# Charge and packing at the surface of a CopG family regulator

How does a small protein grip a surface where greasy side chains lie among acids and bases? Covering a leucine releases water, but covering a charge takes away water that a polar partner must replace. This is the problem posed by our target, a bacterial CopG family transcriptional regulator, and the binder facing it is a 93-residue minibinder. Every structure and every change in binding described here is computed, and none has been measured.

Target sequence: MTTSVNTTKVYDEIIEFIAAGTTPQSVIDFKLSDAAKDRLEDLVYRAKTEGLTGSDQRELDHFLTLEHIMLLAKVKARQYISAE

Starting binder: MNFKKNKPVDWIDIILLRRAAKRYISMYRNGQISFEQMLEYIKYAFLDFLRSYYGEEEVKKYIKFFEEEWKKFSKPEEAWNLIEKLIEEIKNQ

Backbone model:
């Protein structure tokens, strides 16, 4: 499918990073862009103050899962580098 | 510690650090990782946070301080309290 959808979900950067291929060092260095951090900030703020609904809640939940995976991947990446 | 940051602290980075620490503590309490692993993983999360704001010398000093303090720890609450103390120091610099 060739449809170009504007992907503004906060977790999209993690998916694209993984799909493009990684090295241990690139995993260690991975950071969300400022735009993704701004979106995450909005989601987190609203979750804490008024609650989230629908797709915003699913977006935050999916991000939290992927962020957890990235935290573990960074630990493993450091182990690979120090085993060298 | 009285260090100079490279830039003002982004509050979302603080939230992500706290979330990482809480997650590793939860994994320890669930029996998924050892206490030593929990401390090591929290240290790496803290290292990632510090590298956004400080040079390598400052990062090494913070990590060394954290490692020296955690030798005294036997409960995850102690690790949490140290991270919170350091976050507050860094915010106020």
């Amino acid at each position: 499918m060739t449809t170009s959808v504007n992907t503004t979900k906060v977790y999209d950067e993690i998916i694209e990073f993984i799909a493009a291929g990684t090295t241990p060092q690139s995993v260690i260095d991975f950071k969300l862009s400022d735009a993704a951090k701004d979106r995450l900030e909005d989601l987190v703020y609203r979750a804490k103050t008024e609650g989230l609904t629908g797709s915003d809640q699913r977006e935050l939940d999916h991000f939290l899962t992927l962020e957890h995976i990235m935290l573990l991947a960074k630990v493993k990446a450091r182990q690979y580098i120090s085993a060298e | 510690m009285n260090f100079k940051k490279n830039k003002p602290v982004d509050w979302i980075d603080i939230i992500l650090l706290r979330r990482a620490a809480k997650r590793y503590i939860s994994m320890y309490r669930n029996g998924q990782i050892s206490f030593e692993q929990m401390l090591e993983y929290i240290k790496y999360a803290f290292l990632d946070f510090l590298r956004s704001y400080y040079g390598e010398e400052e990062v090494k000093k913070y990590i060394k301080f954290f490692e020296e303090e955690w030798k005294k720890f036997s409960k995850p609450e102690e690790a949490w309290n140290l991270i919170e103390k350091l976050i507050e120091e860094i915010k106020n610099q």

The binder's first helix and the loop before it run along target residues from Lys37 to Val44 and from Leu64 to Leu72. Its second helix meets target Lys74, Val75 and Arg78. Each variant is made from, and compared with, the current lead, which at first is the starting binder.

## Where the two helices meet the target

Binder Tyr41 rests against target Val75. Does p.Tyr41Phe help or harm binding?

Prediction: Neither, really, and the lead stays. Phenylalanine keeps the contact and also reaches target Arg78, suggesting that the hydroxyl contributes little.

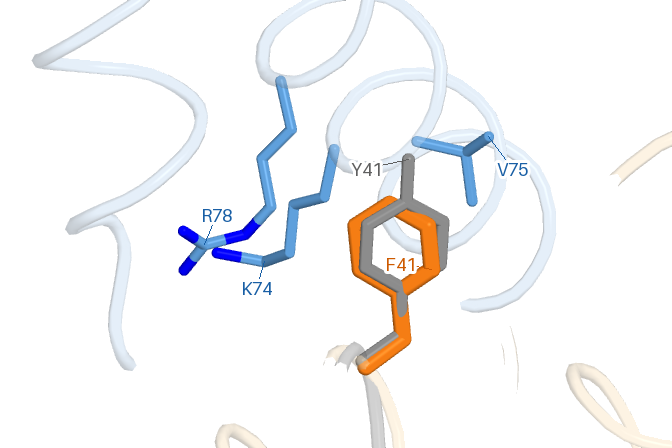
The p.Tyr41Phe site with target Lys74, Val75 and Arg78, old binder laid onto the new pose; close-ups show old side chains gray, new ones orange and target residues blue. Only one of the repeated predictions is pictured each time, with dashes for its possible hydrogen bonds; the description keeps to bonds found in a majority of the models.

Further along the second helix, binder Asp48 lies against target Lys74 and forms a salt bridge with Arg78. Is p.Asp48Arg a gain or a loss?

Prediction: Seemingly a large loss. The variant cannot be placed reliably on the target. A plausible cause is that it brings a positive charge to a patch that is already positive.

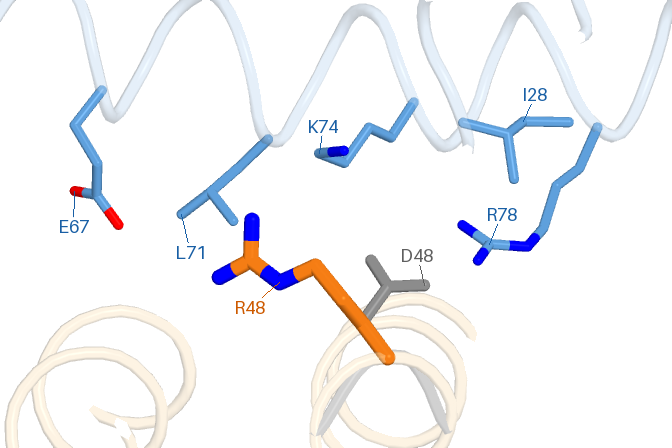
The p.Asp48Arg variant laid onto the earlier pose, with target Ile28, Glu67, Leu71, Lys74 and Arg78.

One turn on, binder Ser52 grazes target Lys31. What does p.Ser52Phe do to complex formation?

Prediction: Complex formation is expected to be disfavoured. The ring only brushes target Asp34 and Lys37. Although the first helix gains some packing, a large hydrophobic group probably finds little to bury itself against among these charges.

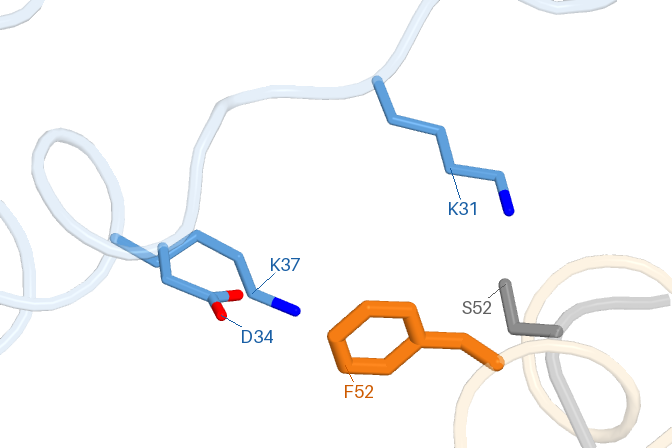
The p.Ser52Phe site with target Lys31, Asp34 and Lys37.

In the first helix, binder Ala20 just reaches target Leu71. If we introduce p.Ala20Gly, what happens to binding?

Prediction: Modelled binding stays put, and alanine is kept. Glycine is in similarly faint contact with that leucine, so the methyl group seems to add little.

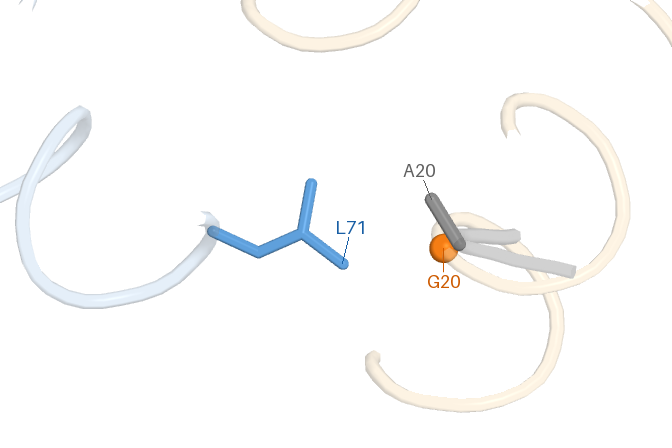
The p.Ala20Gly site with target Leu71.

Return to binder Asp48, beside target Lys74 and paired with Arg78. How would p.Asp48Ile change the interaction?

Prediction: It would be expected to weaken greatly. No dependable pose emerges. Isoleucine adds no positive charge, so repulsion cannot explain both results here, and the acid itself appears to matter.

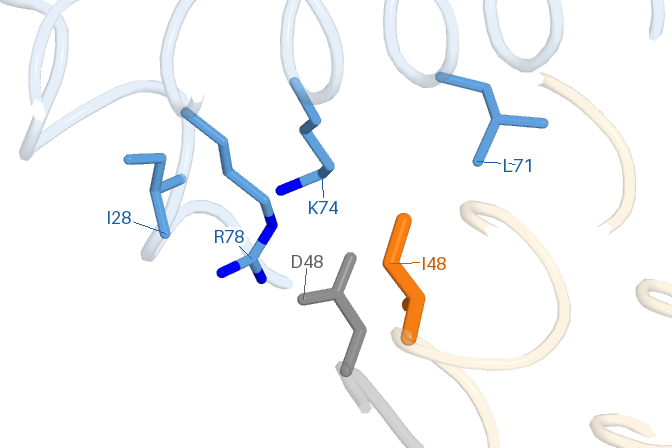
The p.Asp48Ile site with target Ile28, Leu71, Lys74 and Arg78.

Binder Tyr24, in the first helix, covers target Leu71 and Leu72. Does p.Tyr24Gln retain, exceed or fall short of the current lead's binding?

Prediction: It exceeds it in the computed ranking and becomes the current lead. Glutamine only skims target His68 and Leu71, and binder Arg23 loses its hydrogen bond to that histidine. However, binder Ala45 now meets target Leu71, and binder Arg51 pairs with target Asp29. Removing the bulky ring may let the second helix settle more favourably.

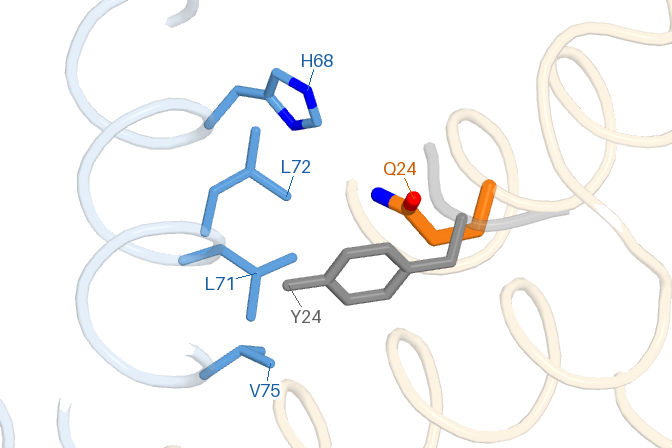
The p.Tyr24Gln site with target His68, Leu71, Leu72 and Val75.

## The second helix and its charged neighbours

In this lead, binder Ser52 hydrogen-bonds to target Lys31. Does p.Ser52Asp help or harm?

Prediction: Neither, really, so serine stays. Aspartate forms salt bridges with target Lys31 and Lys37. Such pairs may barely repay the cost of drawing charges out of water, especially when they replace an existing hydrogen bond.

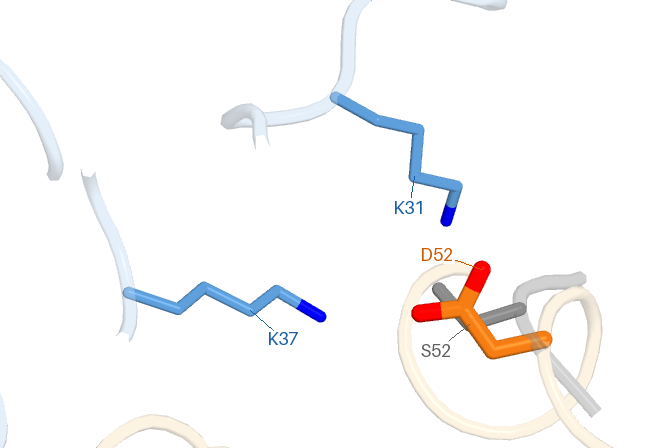
The p.Ser52Asp site with target Lys31 and Lys37.

Binder Leu47 leans on target Arg78. Would you call p.Leu47Lys a gain or a loss?

Prediction: Seemingly a heavy loss. Lysine puts its positive charge near that same arginine, probably turning a comfortable contact into a repulsive one.

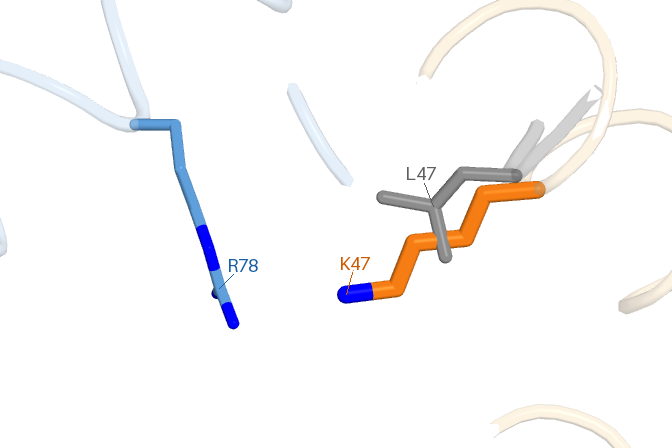
The p.Leu47Lys site with target Arg78.

Binder Tyr41 now sits against target Leu72 and Val75. How does complex formation respond to p.Tyr41Glu?

Prediction: It is expected to be disfavoured. Glutamate touches target Val75 and forms a salt bridge with Arg78, but the pose shifts. The first helix gains contacts, while binder Tyr44, Ala45 and Leu47 part from target Val75, Leu71 and Arg78, respectively. Since phenylalanine is tolerated here, a ring may help to seat the second helix.

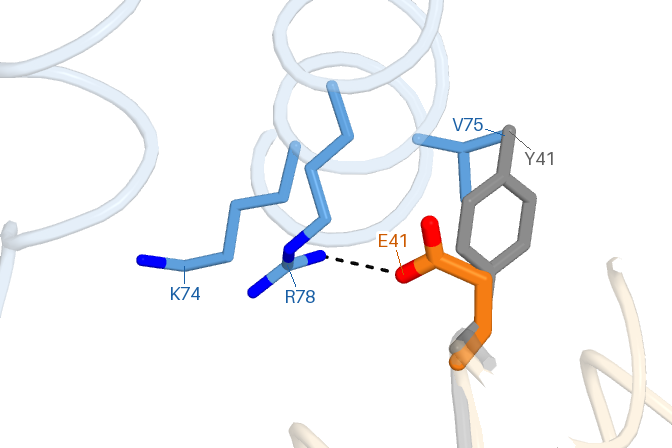
The p.Tyr41Glu site with target Lys74, Val75 and Arg78, old binder laid onto the new pose.

Binder Ile12, in the first helix, nestles among target Lys37, Leu40, Glu41 and Val44. Binder Arg51, in the second, pairs with target Asp29 while lying near target Arg78. What happens with p.Ile12Val + p.Arg51Lys?

Prediction: Computed binding decreases. Lysine keeps both charged neighbours, whereas the shorter valine loses target Lys37 and Val44. Thinner packing is a reasonable suspect, but neither mutation is tested alone.

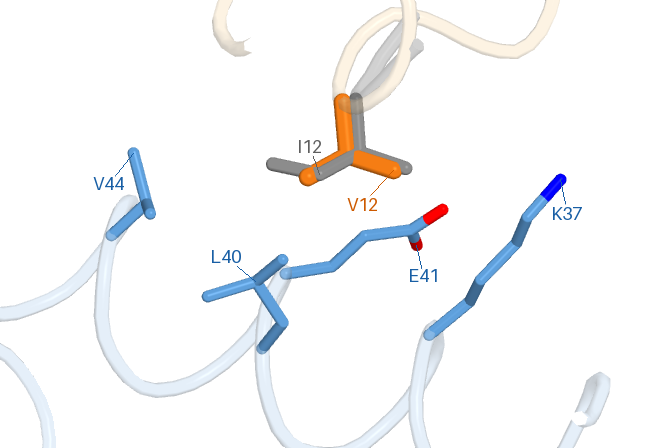
The p.Ile12Val site with target Lys37, Leu40, Glu41 and Val44.

Binder Phe49, in the second helix, makes no lasting contact with the target. How would p.Phe49Ser change the interaction?

Prediction: It would be expected to weaken sharply. Serine makes no lasting contact either, yet binder Leu47 lets go of target Arg78, and binder Asp48 loses its packing and its salt bridge, by now with target Lys74. The ring may support the binder's own fold and so position its neighbours.

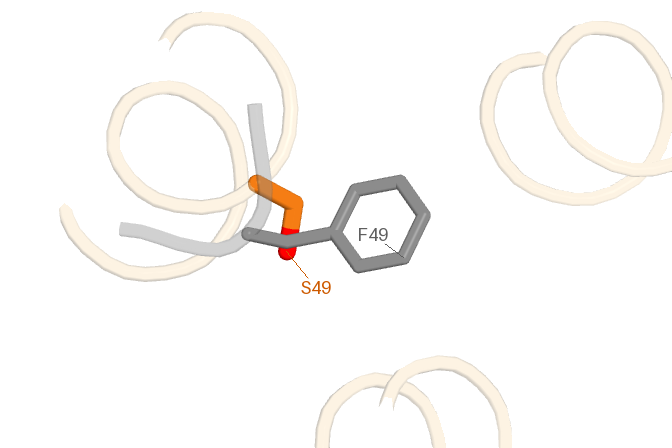
The p.Phe49Ser site, with no target residue close enough to draw.

## Around the target's leucines and lysines

Binder Ile15, in the first helix, has only a glancing contact with target Lys48. Does p.Ile15Trp match, exceed or fall short of the current lead?

Prediction: It exceeds it and is carried forward as the new lead. Tryptophan spans target Val44 and Leu64, and binder Leu16 gains contact with target Phe63. The broad indole probably covers hydrophobic surface beyond the reach of isoleucine.

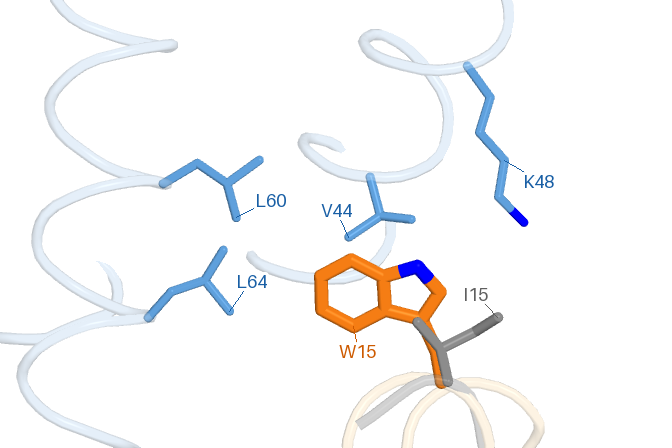
The p.Ile15Trp site with target Val44, Lys48, Leu60 and Leu64.

Binder Asp13, in the first helix, pairs with target Lys37. Binder Asp48 now bridges target Lys31 and Lys74, with a backbone hydrogen bond to the former, although target Glu67 is close. Does p.Asp13Trp + p.Asp48Tyr help or harm?

Prediction: It harms modelled binding. Tryptophan lies against target Lys37 and tyrosine against target Lys74, but neither can form a salt bridge. Binder Asp10 picks up a bridge to target Lys37, apparently too little to compensate. This pair cannot tell us how the loss is shared.

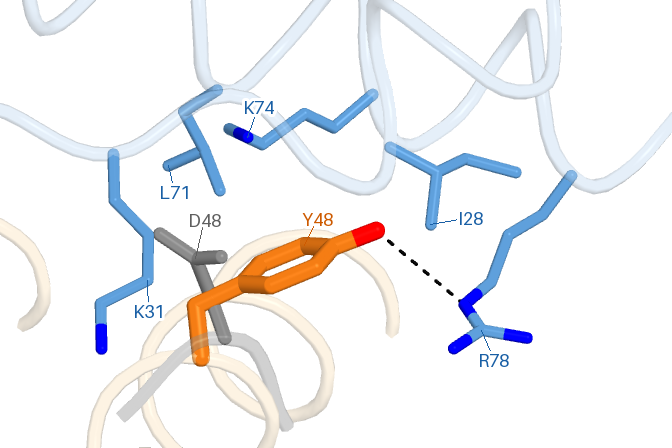
The p.Asp48Tyr site with target Ile28, Lys31, Leu71, Lys74 and Arg78.

Now take binder Asp48 alone, with its bridges to target Lys31 and Lys74. Is p.Asp48Trp a gain or a loss?

Prediction: Seemingly a loss. The indole rests on target Lys74, but both bridges go, as does the hydrogen bond from binder Ser52 to target Lys31. Packing against a lysine appears to be a poor substitute for pairing with its charge.

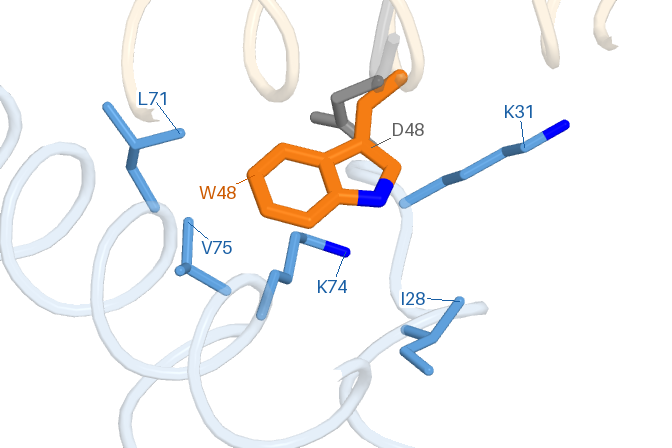
The p.Asp48Trp site with target Ile28, Lys31, Leu71, Lys74 and Val75.

## The loop and the two ends of the interface

Binder Asp10, in the loop, sits near another acid, target Glu41. Binder Arg19, in the first helix, touches target Leu64. What does p.Asp10Arg + p.Arg19His do to complex formation?

Prediction: Complex formation is expected to be favoured, and both mutations enter the current lead. The new arginine forms salt bridges with target Asp34, Asp38 and Glu41 and lies along Lys37, while histidine keeps the leucine contact. Exchanging repulsion for attraction is the likeliest explanation, though the two mutations are never separated.

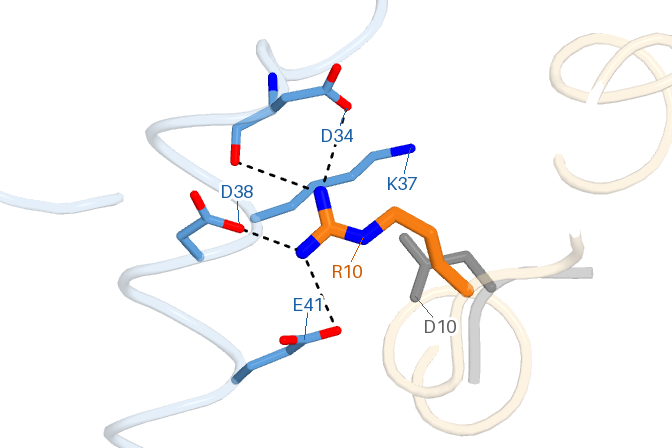
The p.Asp10Arg site with target Asp34, Lys37, Asp38 and Glu41.

Binder Trp11 contacts target Glu41 and Val44. Across the interface, binder Tyr44 contacts target Val75 and Arg78. If we introduce p.Trp11Tyr + p.Tyr44Phe, what happens?

Prediction: Computed binding stays about level, and neither mutation is kept. Tyrosine gives up target Val44, while phenylalanine adds target Lys74. The effects may both be small, or they may cancel.

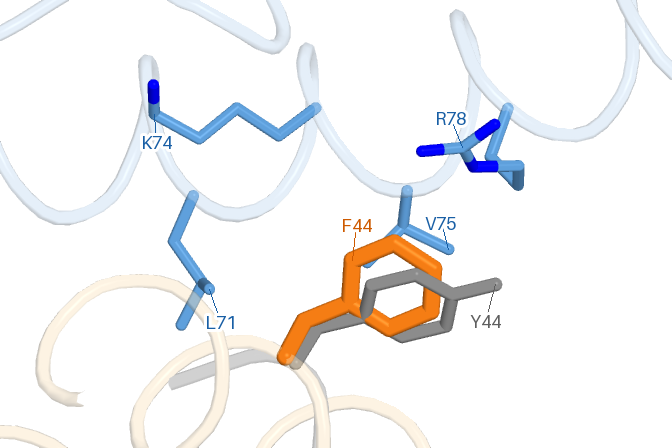
The p.Tyr44Phe site with target Leu71, Lys74, Val75 and Arg78.

Consider binder Tyr44 by itself, on the second helix against target Val75 and Arg78. How would p.Tyr44Met change the interaction?

Prediction: It likely wouldn't, and tyrosine stays. Methionine keeps both contacts and adds target Leu71 and Lys74. A flexible hydrophobic chain seems to serve as well as a ring, with no evident reward for touching more residues.

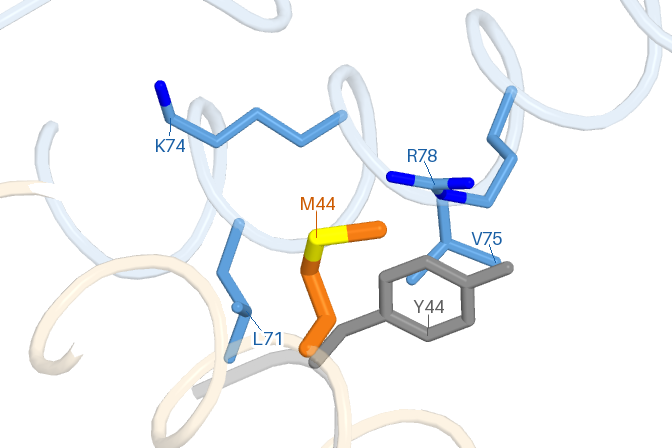
The p.Tyr44Met site with target Leu71, Lys74, Val75 and Arg78.

Binder Asp13 lies against target Lys37 and pairs with its charge. Does p.Asp13Trp alone retain, exceed or fall short of the current lead's binding?

Prediction: It is expected to fall far short. Tryptophan touches target Leu32 and Lys37, but the salt bridge is gone. Binder Arg10 also loses target Asp34, and binder Ile12 loses target Lys37, so the small acid may organise this whole corner. The drop is steeper than with p.Asp13Trp + p.Asp48Tyr, but that pair is judged against a different lead.

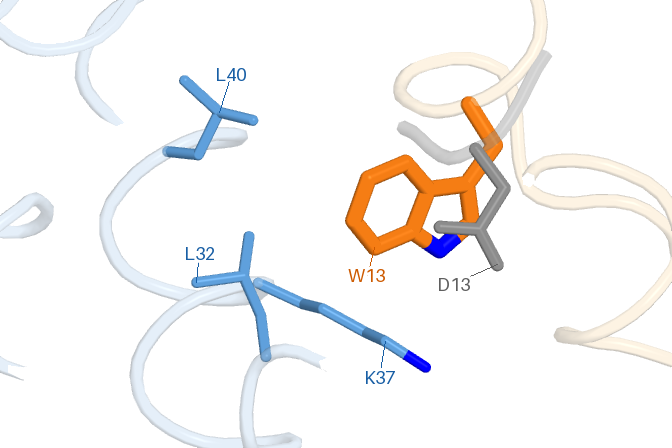
The p.Asp13Trp site with target Leu32, Lys37 and Leu40.

## The interface as a whole

The best design overall carries p.Asp10Arg + p.Ile15Trp + p.Arg19His + p.Tyr24Gln. Its predicted binding ranks far above that of the starting binder, and its interface is modelled with confidence.

Final binder: MNFKKNKPVRWIDIWLLRHAAKRQISMYRNGQISFEQMLEYIKYAFLDFLRSYYGEEEVKKYIKFFEEEWKKFSKPEEAWNLIEKLIEEIKNQ

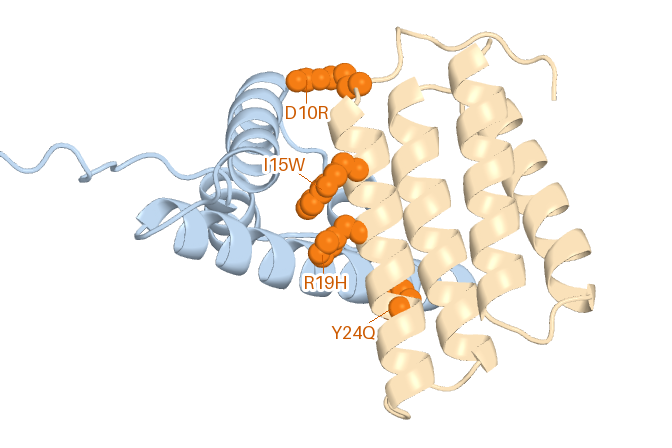
The whole final complex, with the target pale blue, the binder pale orange and the side chains that differ from the start as orange spheres.

What, then, does this target want? The predictions favour charges matched to their immediate neighbours. That means aspartate at binder position 13 for target Lys37, and at binder position 48 for the basic patch around target Lys74. It probably also means arginine at binder position 10, facing target Asp34, Asp38 and Glu41, although that evidence comes paired with binder His19.

Between these charges, the predictions favour fitted hydrophobic packing from the binder: tryptophan at 15, an aromatic ring at 41, a ring or methionine at 44, and probably isoleucine at 12. Glutamine is preferred to tyrosine at 24, and phenylalanine is worth keeping at 49 despite its lack of steady target contact.

They argue against replacing either of those two aspartates, putting a positive charge at binder position 47 or 48, placing an acid at 41, or adding a greasy ring at 52. A new salt bridge or contact is not enough by itself, and should be weighed against what it displaces.